The target is a cupin domain-containing protein from Saccharospirillaceae.

Target sequence: MAEIEHMTKPIKAIKIAGETDNPFPEEFHKKMGRSVCRGLSDQFGLTGFGVNLETILPGGSSGLKHWHTESEEFVYVLSGKLVLLYGDESFELTAGDCMGFKANEGQGHRLVNRTEYVASFIVVGSRSDTDKAVYDEDDFQWVVKENGDWVGSRKNGEPY

Starting antibody Fv, with heavy (HC) and light (LC) chains each numbered sequentially: VH: QVQLVQSGAEVKKPGASVKVSCKASGYTFINYGINWMRQAPGQGLEWMGWIKPRGGSTKYADKFQGRVTFTLDTSISTAYMELSRLRSDDTAVYYCARLDIFVDALAYWGQGTLVTVSS VL: DVVMTQSPLSLPVTLGQPASISCRSSQSLLFENGNTYLHWYLQKPGQSPQLLIYKVSNRASGVPDRFSGSGSGTDFTLKISRVEAEDVGVYYCMQDLYSPRTFGQGTKLEIK

Predicted starting complex, target first:
């Protein structure tokens, strides 16, 4: 592992530049909507888990519905109103509500902002080098090239 | 706008080390790996390796393994390449580059840093 | 390592005429997601390489439509339908499927 210099003092999370690039194929962008992701744990060099501040614009979401084979996730709503889609169920979450997702449960989760106001939440995810995200409701998977880069693929191996 | 700005030209003696910097702007630094290439005078391009800011993983081309080290300072969005035990055939322009995830290709390149190794 | 072989290495062209550059890889560049990871770069005099064509045939942003790429597996071609003065430079093919990433030797395009 390379030596990396990191932040050693407290910072304001909202001052971290937000990421809006969407690496998924364009056909999913409308379904996913608009969001801003701020990597918090990475600023301090934490490697055991990731912590992100997610800002979800009206009509946006946390992404595609998914579950992880090895990583556990935890979410805590900071503001606004979000609908948690979990398996076949849905739950309305507001500030102070939280939820945890065990690895390998086979039940996808997704947070959706169905309001006209911005919502936000913290997500924590444990990290594993062999983890895979599974997208049961979408024809999508991440695959790794022989050079180690991850790229998107349809599940039948055809390109987008 | 994505930009990669590299440190200035260097002149070194054989046996010394050089450290080239690559300062990134216009994007979220920790989300994208930095690749390093070099180009000897009048020659083609040669890939040296990459570093991924999240997690600090690296890959070095076998030719450079043991002599090259990639490091980062995420607080100033800067990647570094250090090449040690320099030889005259290490004289080259060194480039940093970043992948464009929408096209799956190295689309953003620094301006290059000339390192001259002479006795 | 995957060897990338370009032909020709020197390409003098009359302004306004077509040009063609061949690239051959020692291994197939087709990956299981259906994409072929062969790219073309142009390095103009005194400049950094710039992405010209990605994944065989896709023009990068801002690249004129007189540039086109084709091929499959191990054999690839870059074509310029009508060479302009601004096209002068060295053209590199590059494979981005295997580690290490490798480039062709370069084709120097010059105006006669």
């Amino acid at each position: 592992m390379a030596e990396i210099e990191h932040m050693t003092k407290p910072i304001k999370a909202i001052k971290i530049a937000g990421e809006t690039d969407n690496p998924f194929p364009e056909e999913f962008h409308k379904k996913m909507g608009r969001s801003v992701c701020r990597g918090l744990s990475d600023q301090f060099g934490l490697t055991g888990f990731g912590v992100n501040l997610e800002t979800i614009l009206p009509g946006g979401s946390s992404g595609l519905k998914h579950w992880h084979t090895e990583s556990e996730e935890f979410v805590y709503v900071l503001s606004g109103k979000l609908v948690l889609l979990y398996g076949d169920e849905s739950f309305e979450l507001t500030a102070g509500d939280c939820m945890g997702f065990k690895a390998n449960e086979g039940q996808g989760h997704r947070l959706v902002n169905r309001t006209e106001y911005v919502a936000s939440f913290i997500v924590v995810g444990s990290r594993s080098d062999t983890d895979k995200a599974v997208y049961d409701e979408d024809d999508f998977q991440w695959v790794v090239k022989e050079n180690g880069d991850w790229v998107g693929s349809r599940k039948n191996g055809e390109p987008y | 706008q994505v930009q990669l700005v590299q440190s200035g030209a260097e002149v070194k003696k054989p046996g010394a080390s050089v450290k080239v910097s690559c300062k990134a702007s216009g994007y979220t630094f920790i989300n994208y790996g930095i690749n390093w290439m070099r180009q000897a005078p009048g020659q083609g391009l040669e890939w040296m390796g990459w570093i991924k800011p999240r997690g600090g993983s690296t890959k070095y081309a076998d030719k450079f393994q043991g002599r090259v080290t990639f490091t980062l300072d995420t607080s100033i969005s800067t990647a570094y390449m250090e090449l040690s035990r320099l030889r005259s055939d290490d004289t080259a322009v060194y480039y940093c580059a970043r992948l464009d995830i929408f096209v799956d290709a190295l689309a953003y390149w620094g301006q290059g840093t000339l390192v001259t190794v002479s006795s | 390592d995957v060897v990338m072989t370009q032909s020709p290495l020197s390409l003098p062209v009359t302004l306004g005429q077509p040009a063609s550059i061949s690239c051959r890889s020692s291994q197939s560049l087709l990956f299981e997601n259906g994409n072929t990871y062969l790219h073309w770069y142009l390095q103009k005099p005194g400049q950094s390489p710039q992405l010209l064509i990605y994944k065989v045939s896709n023009r990068a942003s801002g690249v004129p439509d007189r540039f086109s790429g084709s091929g499959s597996g191990t054999d690839f071609t870059l074509k310029i339908s009508r060479v302009e003065a601004e096209d002068v430079g060295v053209y590199y093919c590059m494979q981005d499927l295997y580690s290490p990433r490798t480039f062709g030797q370069g084709t120097k395009l010059e105006i006669k």

All structures and outcomes here are computed predictions, untested by experiment.

Introducing LC Asn33Asp into the binder raises its predicted affinity for the target. In CDR-L1, the asparagine hydrogen-bonds to the backbone of target Gly152 and rests against Ser153. The aspartate only grazes this region, and LC Phe31 loses its contact with target Glu146, so the contacts do not explain the gain. This variant becomes the running best.

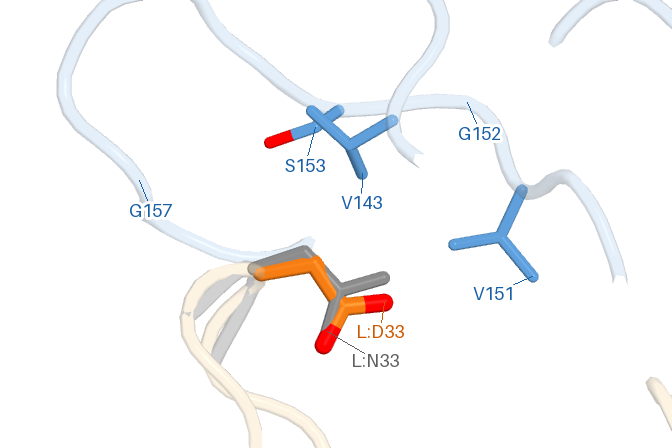
LC Asn33Asp near target Val151, Gly152 and Ser153, with the old side chain gray, the new one orange and target residues blue. Only one of the repeated predictions is pictured each time, with dashes for its possible hydrogen bonds; the text counts only contacts that most of the models share.

Following HC Asn31Tyr + HC Gly55Leu + LC Glu32Gly, the modelled complex is far less stable. Beforehand, HC Asn31 in CDR-H1 hydrogen-bonds to target Glu19, while the other two positions make only glancing contact. The variant cannot be placed reliably on the target. Losing the bond or adding bulk may be responsible, but the mutations cannot be judged separately, and all are dropped.

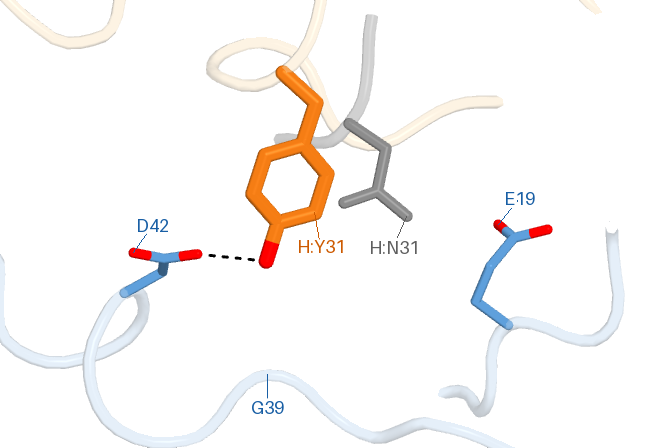
HC Asn31Tyr with target Glu19, Gly39 and Asp42.

LC Phe31Tyr + LC Asp33Asn + LC Tyr98Gln appears strongly detrimental to predicted binding. In the running best, LC Phe31 lies against target Val143, Val144, Lys145 and Val151, and LC Tyr98 in CDR-L3 against target Glu146. This step alters both aromatic residues and reverses the earlier gain at LC 33. No dependable binding mode emerges, and the set is discarded.

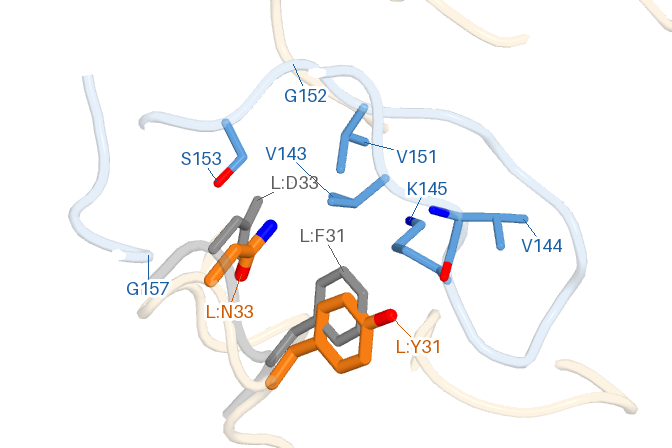
LC Phe31Tyr + LC Asp33Asn laid onto the earlier pose, near target Val143, Lys145, Val151 and Ser153.

LC Phe31Tyr on its own is predicted to fall far short of the running best. The only addition is a hydroxyl, yet the complex is no longer well defined. The valine-rich target patch probably has no room or hydrogen-bonding partner for a polar tip on the ring. This mutation could account for the preceding loss by itself, and phenylalanine stays.

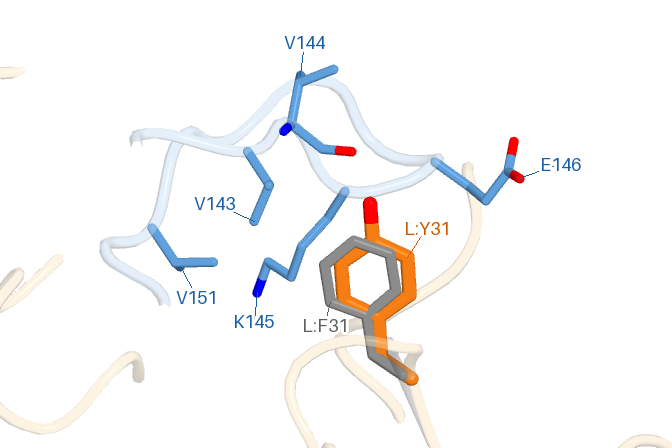
LC Phe31Tyr laid onto the earlier pose, beside target Val143, Val144, Lys145 and Val151.

Introducing LC Ser99Thr leaves predicted affinity about the same. The CDR-L3 serine sits against target Asn147, whereas threonine only brushes Glu146 and Asn147. Elsewhere, HC Phe102 gains contact with target Asn22. The extra methyl seems tolerated without being useful, and serine is retained.

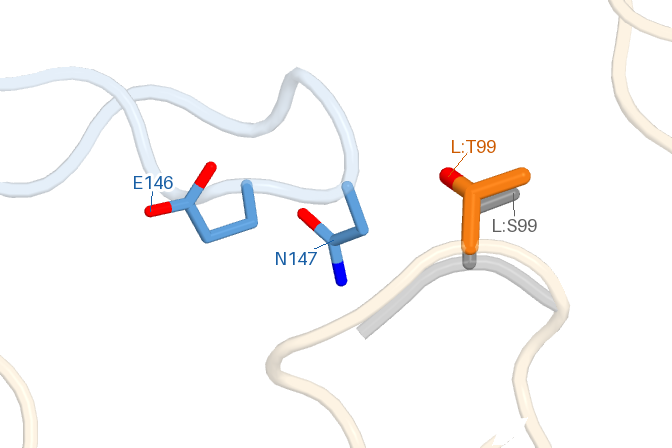
LC Ser99Thr with target Glu146 and Asn147.

Following LC Glu32Gly + LC Tyr37Phe + LC Ser99Asp + LC Arg101Ser, the computed complex is much less stable. Before the change, LC Tyr37 leans on target Lys145 and LC Arg101 forms a salt bridge with target Asp149. Removing that positive charge while adding a carboxylate near the same acidic stretch plausibly hurts, although the variant's placement is too uncertain to confirm it. The running best stands.

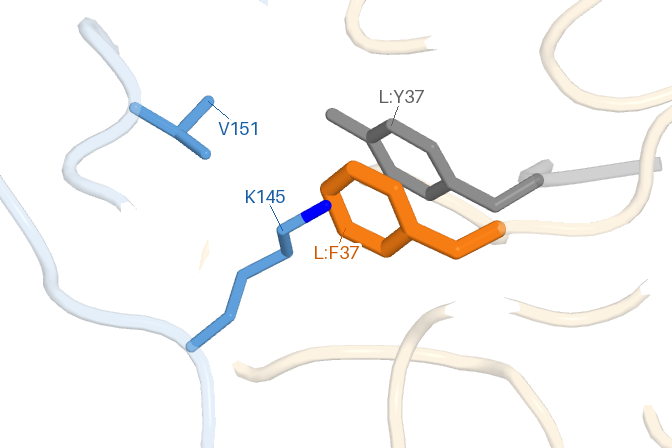
LC Tyr37Phe with target Lys145 and Val151.

HC Asn31Met + HC Tyr32Leu + HC Phe102Leu appears very harmful to predicted binding. The two CDR-H1 replacements cannot keep the hydrogen bonds to target Glu19 and Asp21. In CDR-H3, a ring lying against target Asp21 gives way to a leucine that just reaches Asn22. HC Thr28 also loses its bond to target Glu19, and HC Ile30 its contact with target Asp42, though HC Lys52 gains a salt bridge to target Asp149. The acidic loop seems poorly served by nonpolar aliphatic partners, and the set is dropped.

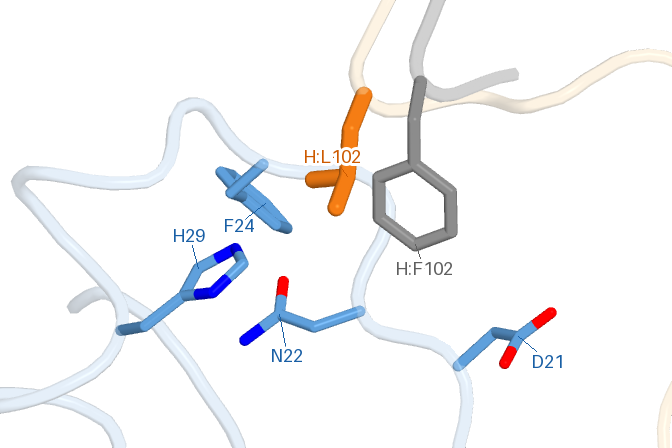
HC Phe102Leu with target Asp21, Asn22, Phe24 and His29.

Set against the running best, LC Gly34Gln + LC Asp96Pro + LC Tyr98Leu is predicted to do far worse. LC Gly34 normally shares a backbone hydrogen bond with target Gly157, and LC Asp96 bonds to target Lys145 and Asn147. Replacing a flexible glycine and introducing a rigid proline could distort both loops, while the leucine removes a ring from target Glu146. No reliable structure separates these effects, and none of the mutations is kept.

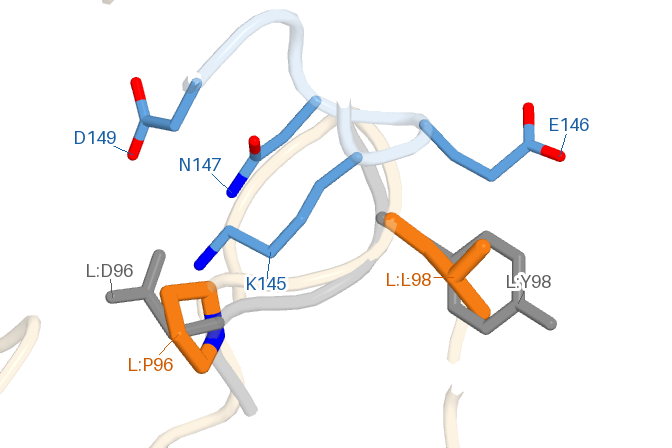
LC Asp96Pro + LC Tyr98Leu laid onto the earlier pose, with target Lys145, Glu146, Asn147 and Asp149.

Introducing HC Thr28Lys + HC Tyr32His + LC Tyr37Glu sharply lowers predicted affinity. The original residues respectively hydrogen-bond to target Glu19, hydrogen-bond to Asp21 and rest on Lys145. The new lysine and glutamate look complementary in charge to those partners, but the variant finds no settled position, suggesting that charge matching also needs suitable geometry. The running best is unchanged.

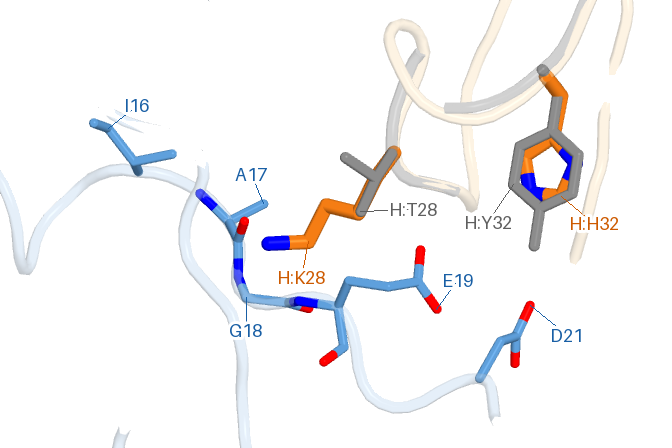
HC Thr28Lys + HC Tyr32His laid onto the earlier pose, near target Ala17, Glu19 and Asp21.

Following LC Asn35Tyr, the modelled complex is more stable. The CDR-L1 asparagine scarcely reaches target Pro159. Tyrosine lies against that proline and hydrogen-bonds to the backbone of target Tyr160. Aromatic rings pair well with proline, so the longer side chain probably helps by engaging the end of the target chain. The mutation is carried forward.

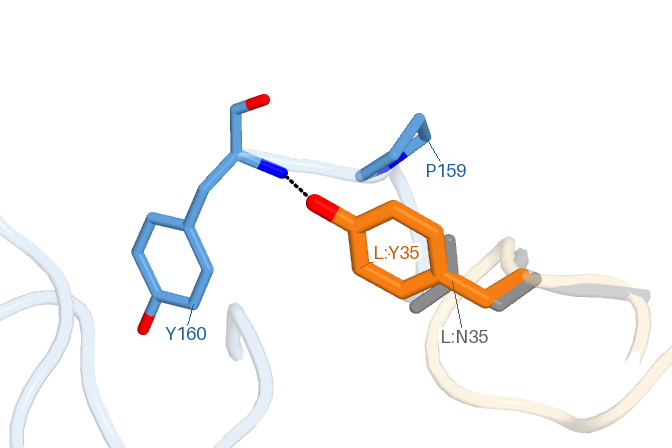
LC Asn35Tyr with target Pro159 and Tyr160.

HC Thr28Ser + HC Ile51Tyr + HC Arg54Ser + HC Ile101Pro appears beneficial to predicted binding. In CDR-H2, HC Arg54 forms a salt bridge with target Asp42 but also sits close to the positive Arg127. Serine hydrogen-bonds to both, plausibly relieving repulsion. HC Ser28 bonds to the backbone of target Ala17 in place of Glu19, HC Tyr51 trades packing on target Ala2 for a faint contact with His6, and HC Pro101 keeps the contact with target Pro23.

Their neighbours adjust too. HC Tyr32 switches from target Asp21 to Glu19, HC Lys52 pairs with target Asp149, and HC Asn31 and HC Gly56 lose their hydrogen bonds. No single mutation can take the credit, and the whole set is kept.

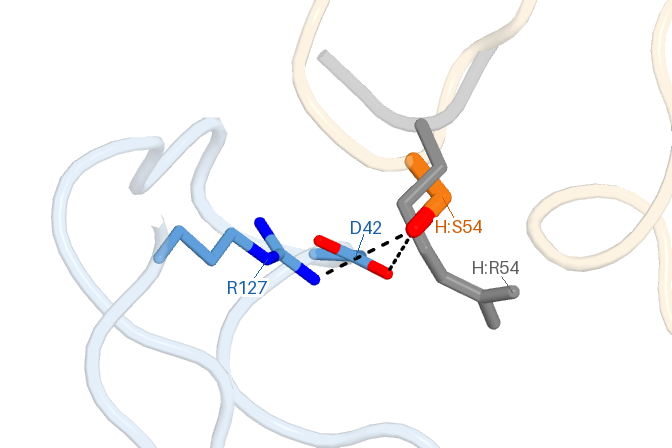
HC Arg54Ser with target Asp42 and Arg127.

HC Asn31Lys + HC Phe102Lys + LC Tyr98Lys is predicted to outperform the running best. At HC 102, packing along target Asp21, Asn22 and Pro23 is exchanged for a salt bridge to Asp21. HC Lys31 lies against target Glu19, which the asparagine by now hardly touches, and LC Lys98 maintains contact with target Glu146. New hydrogen bonds also link HC Ser28 to target Glu19 and HC Trp50 to target Asn147. Each lysine faces an acidic residue, so better charge complementarity is a likely shared cause. All three join the running best.

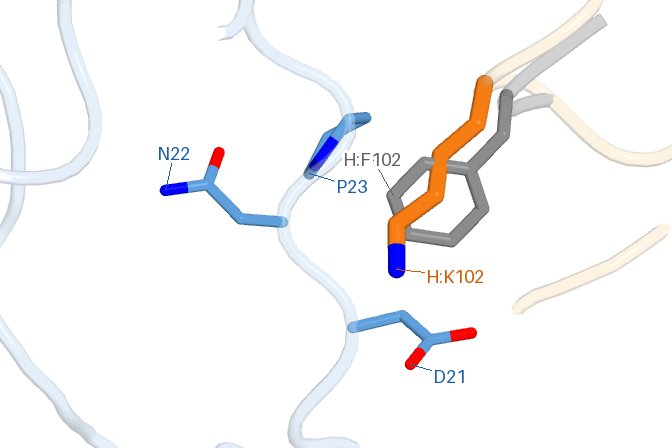
HC Phe102Lys with target Asp21, Asn22 and Pro23.

Introducing HC Tyr32Arg + HC Lys52Leu + HC Asp104Ile + LC Arg101Asn greatly lowers expected affinity. In the running best, HC Lys52 and LC Arg101 both form salt bridges with target Asp149, HC Tyr32 bonds to target Glu19, and HC Asp104 skims target Val151. Depriving Asp149 of its positive partners is a plausible cause, but the variant yields no trustworthy arrangement to inspect. The set is rejected.

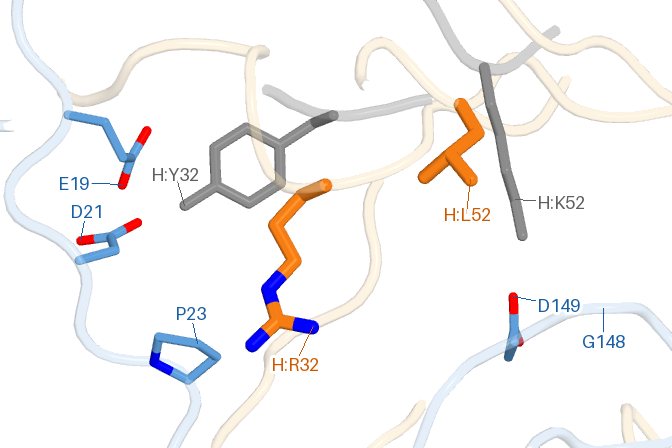
HC Tyr32Arg + HC Lys52Leu with target Glu19, Asp21, Gly148 and Asp149.

Following HC Asp104Glu + LC Asp33Gly + LC Asp96Ala + LC Ser99Trp, the predicted complex is far less stable. This step removes the LC Asp33 side chain, now settled against target Val151 and Ser153, and the LC Asp96 carboxylate that bonds to target Asn147. Tryptophan may also crowd Asn147 where the small serine and threonine both fit. The variant's geometry is unresolved, so the cause stays open and the mutations are discarded.

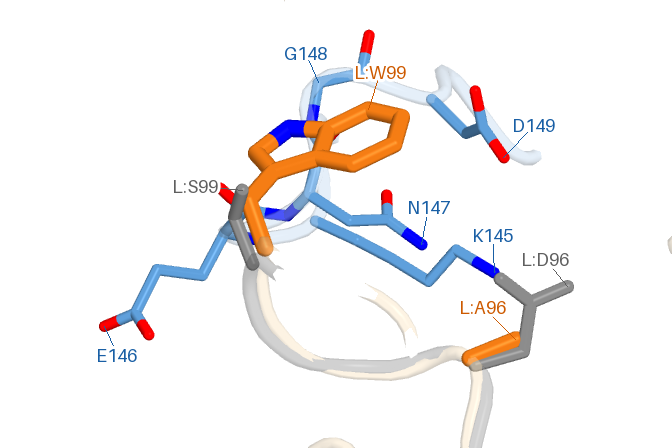
LC Ser99Trp + LC Asp96Ala laid onto the earlier pose, along target Lys145 to Asp149.

The best design overall carries HC Thr28Ser + HC Asn31Lys + HC Ile51Tyr + HC Arg54Ser + HC Ile101Pro + HC Phe102Lys + LC Asn33Asp + LC Asn35Tyr + LC Tyr98Lys. It is predicted to bind far better than the starting design, with a confidently modelled interface.

Final sequence: VH: QVQLVQSGAEVKKPGASVKVSCKASGYSFIKYGINWMRQAPGQGLEWMGWYKPSGGSTKYADKFQGRVTFTLDTSISTAYMELSRLRSDDTAVYYCARLDPKVDALAYWGQGTLVTVSS VL: DVVMTQSPLSLPVTLGQPASISCRSSQSLLFEDGYTYLHWYLQKPGQSPQLLIYKVSNRASGVPDRFSGSGSGTDFTLKISRVEAEDVGVYYCMQDLKSPRTFGQGTKLEIK

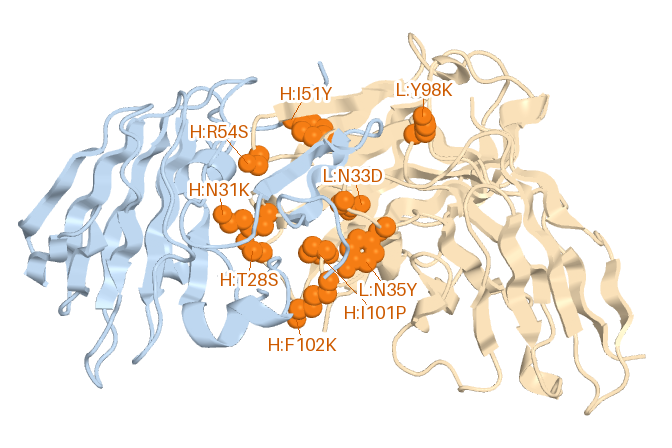
The whole final complex, with the target pale blue, the binder pale orange and side chains that differ from the start as orange spheres.

The predictions favor a binder that meets this target's acidic residues with well-placed positive or hydrogen-bonding groups: HC Lys31 and HC Tyr32 at Glu19, HC Lys102 at Asp21, LC Lys98 at Glu146, and HC Lys52 and LC Arg101 at Asp149. Where target Asp42 and Arg127 lie together, a small neutral polar residue at HC 54 seems suitable. These preferences come from combined mutations, as does the case for preserving LC Gly34 and LC Asp96 with their backbone bonds.

Single mutations give firmer support to phenylalanine at LC 31 on the target's valine patch, tyrosine at LC 35 against target Pro159, and aspartate at LC 33, while LC 99 accepts serine or threonine. The predictions disfavor a hydroxyl on the LC 31 ring and, less certainly, nonpolar aliphatic replacements facing target Glu19 and Asp21, a bulky residue beside target Asn147, and loss of the positive charges around target Asp149.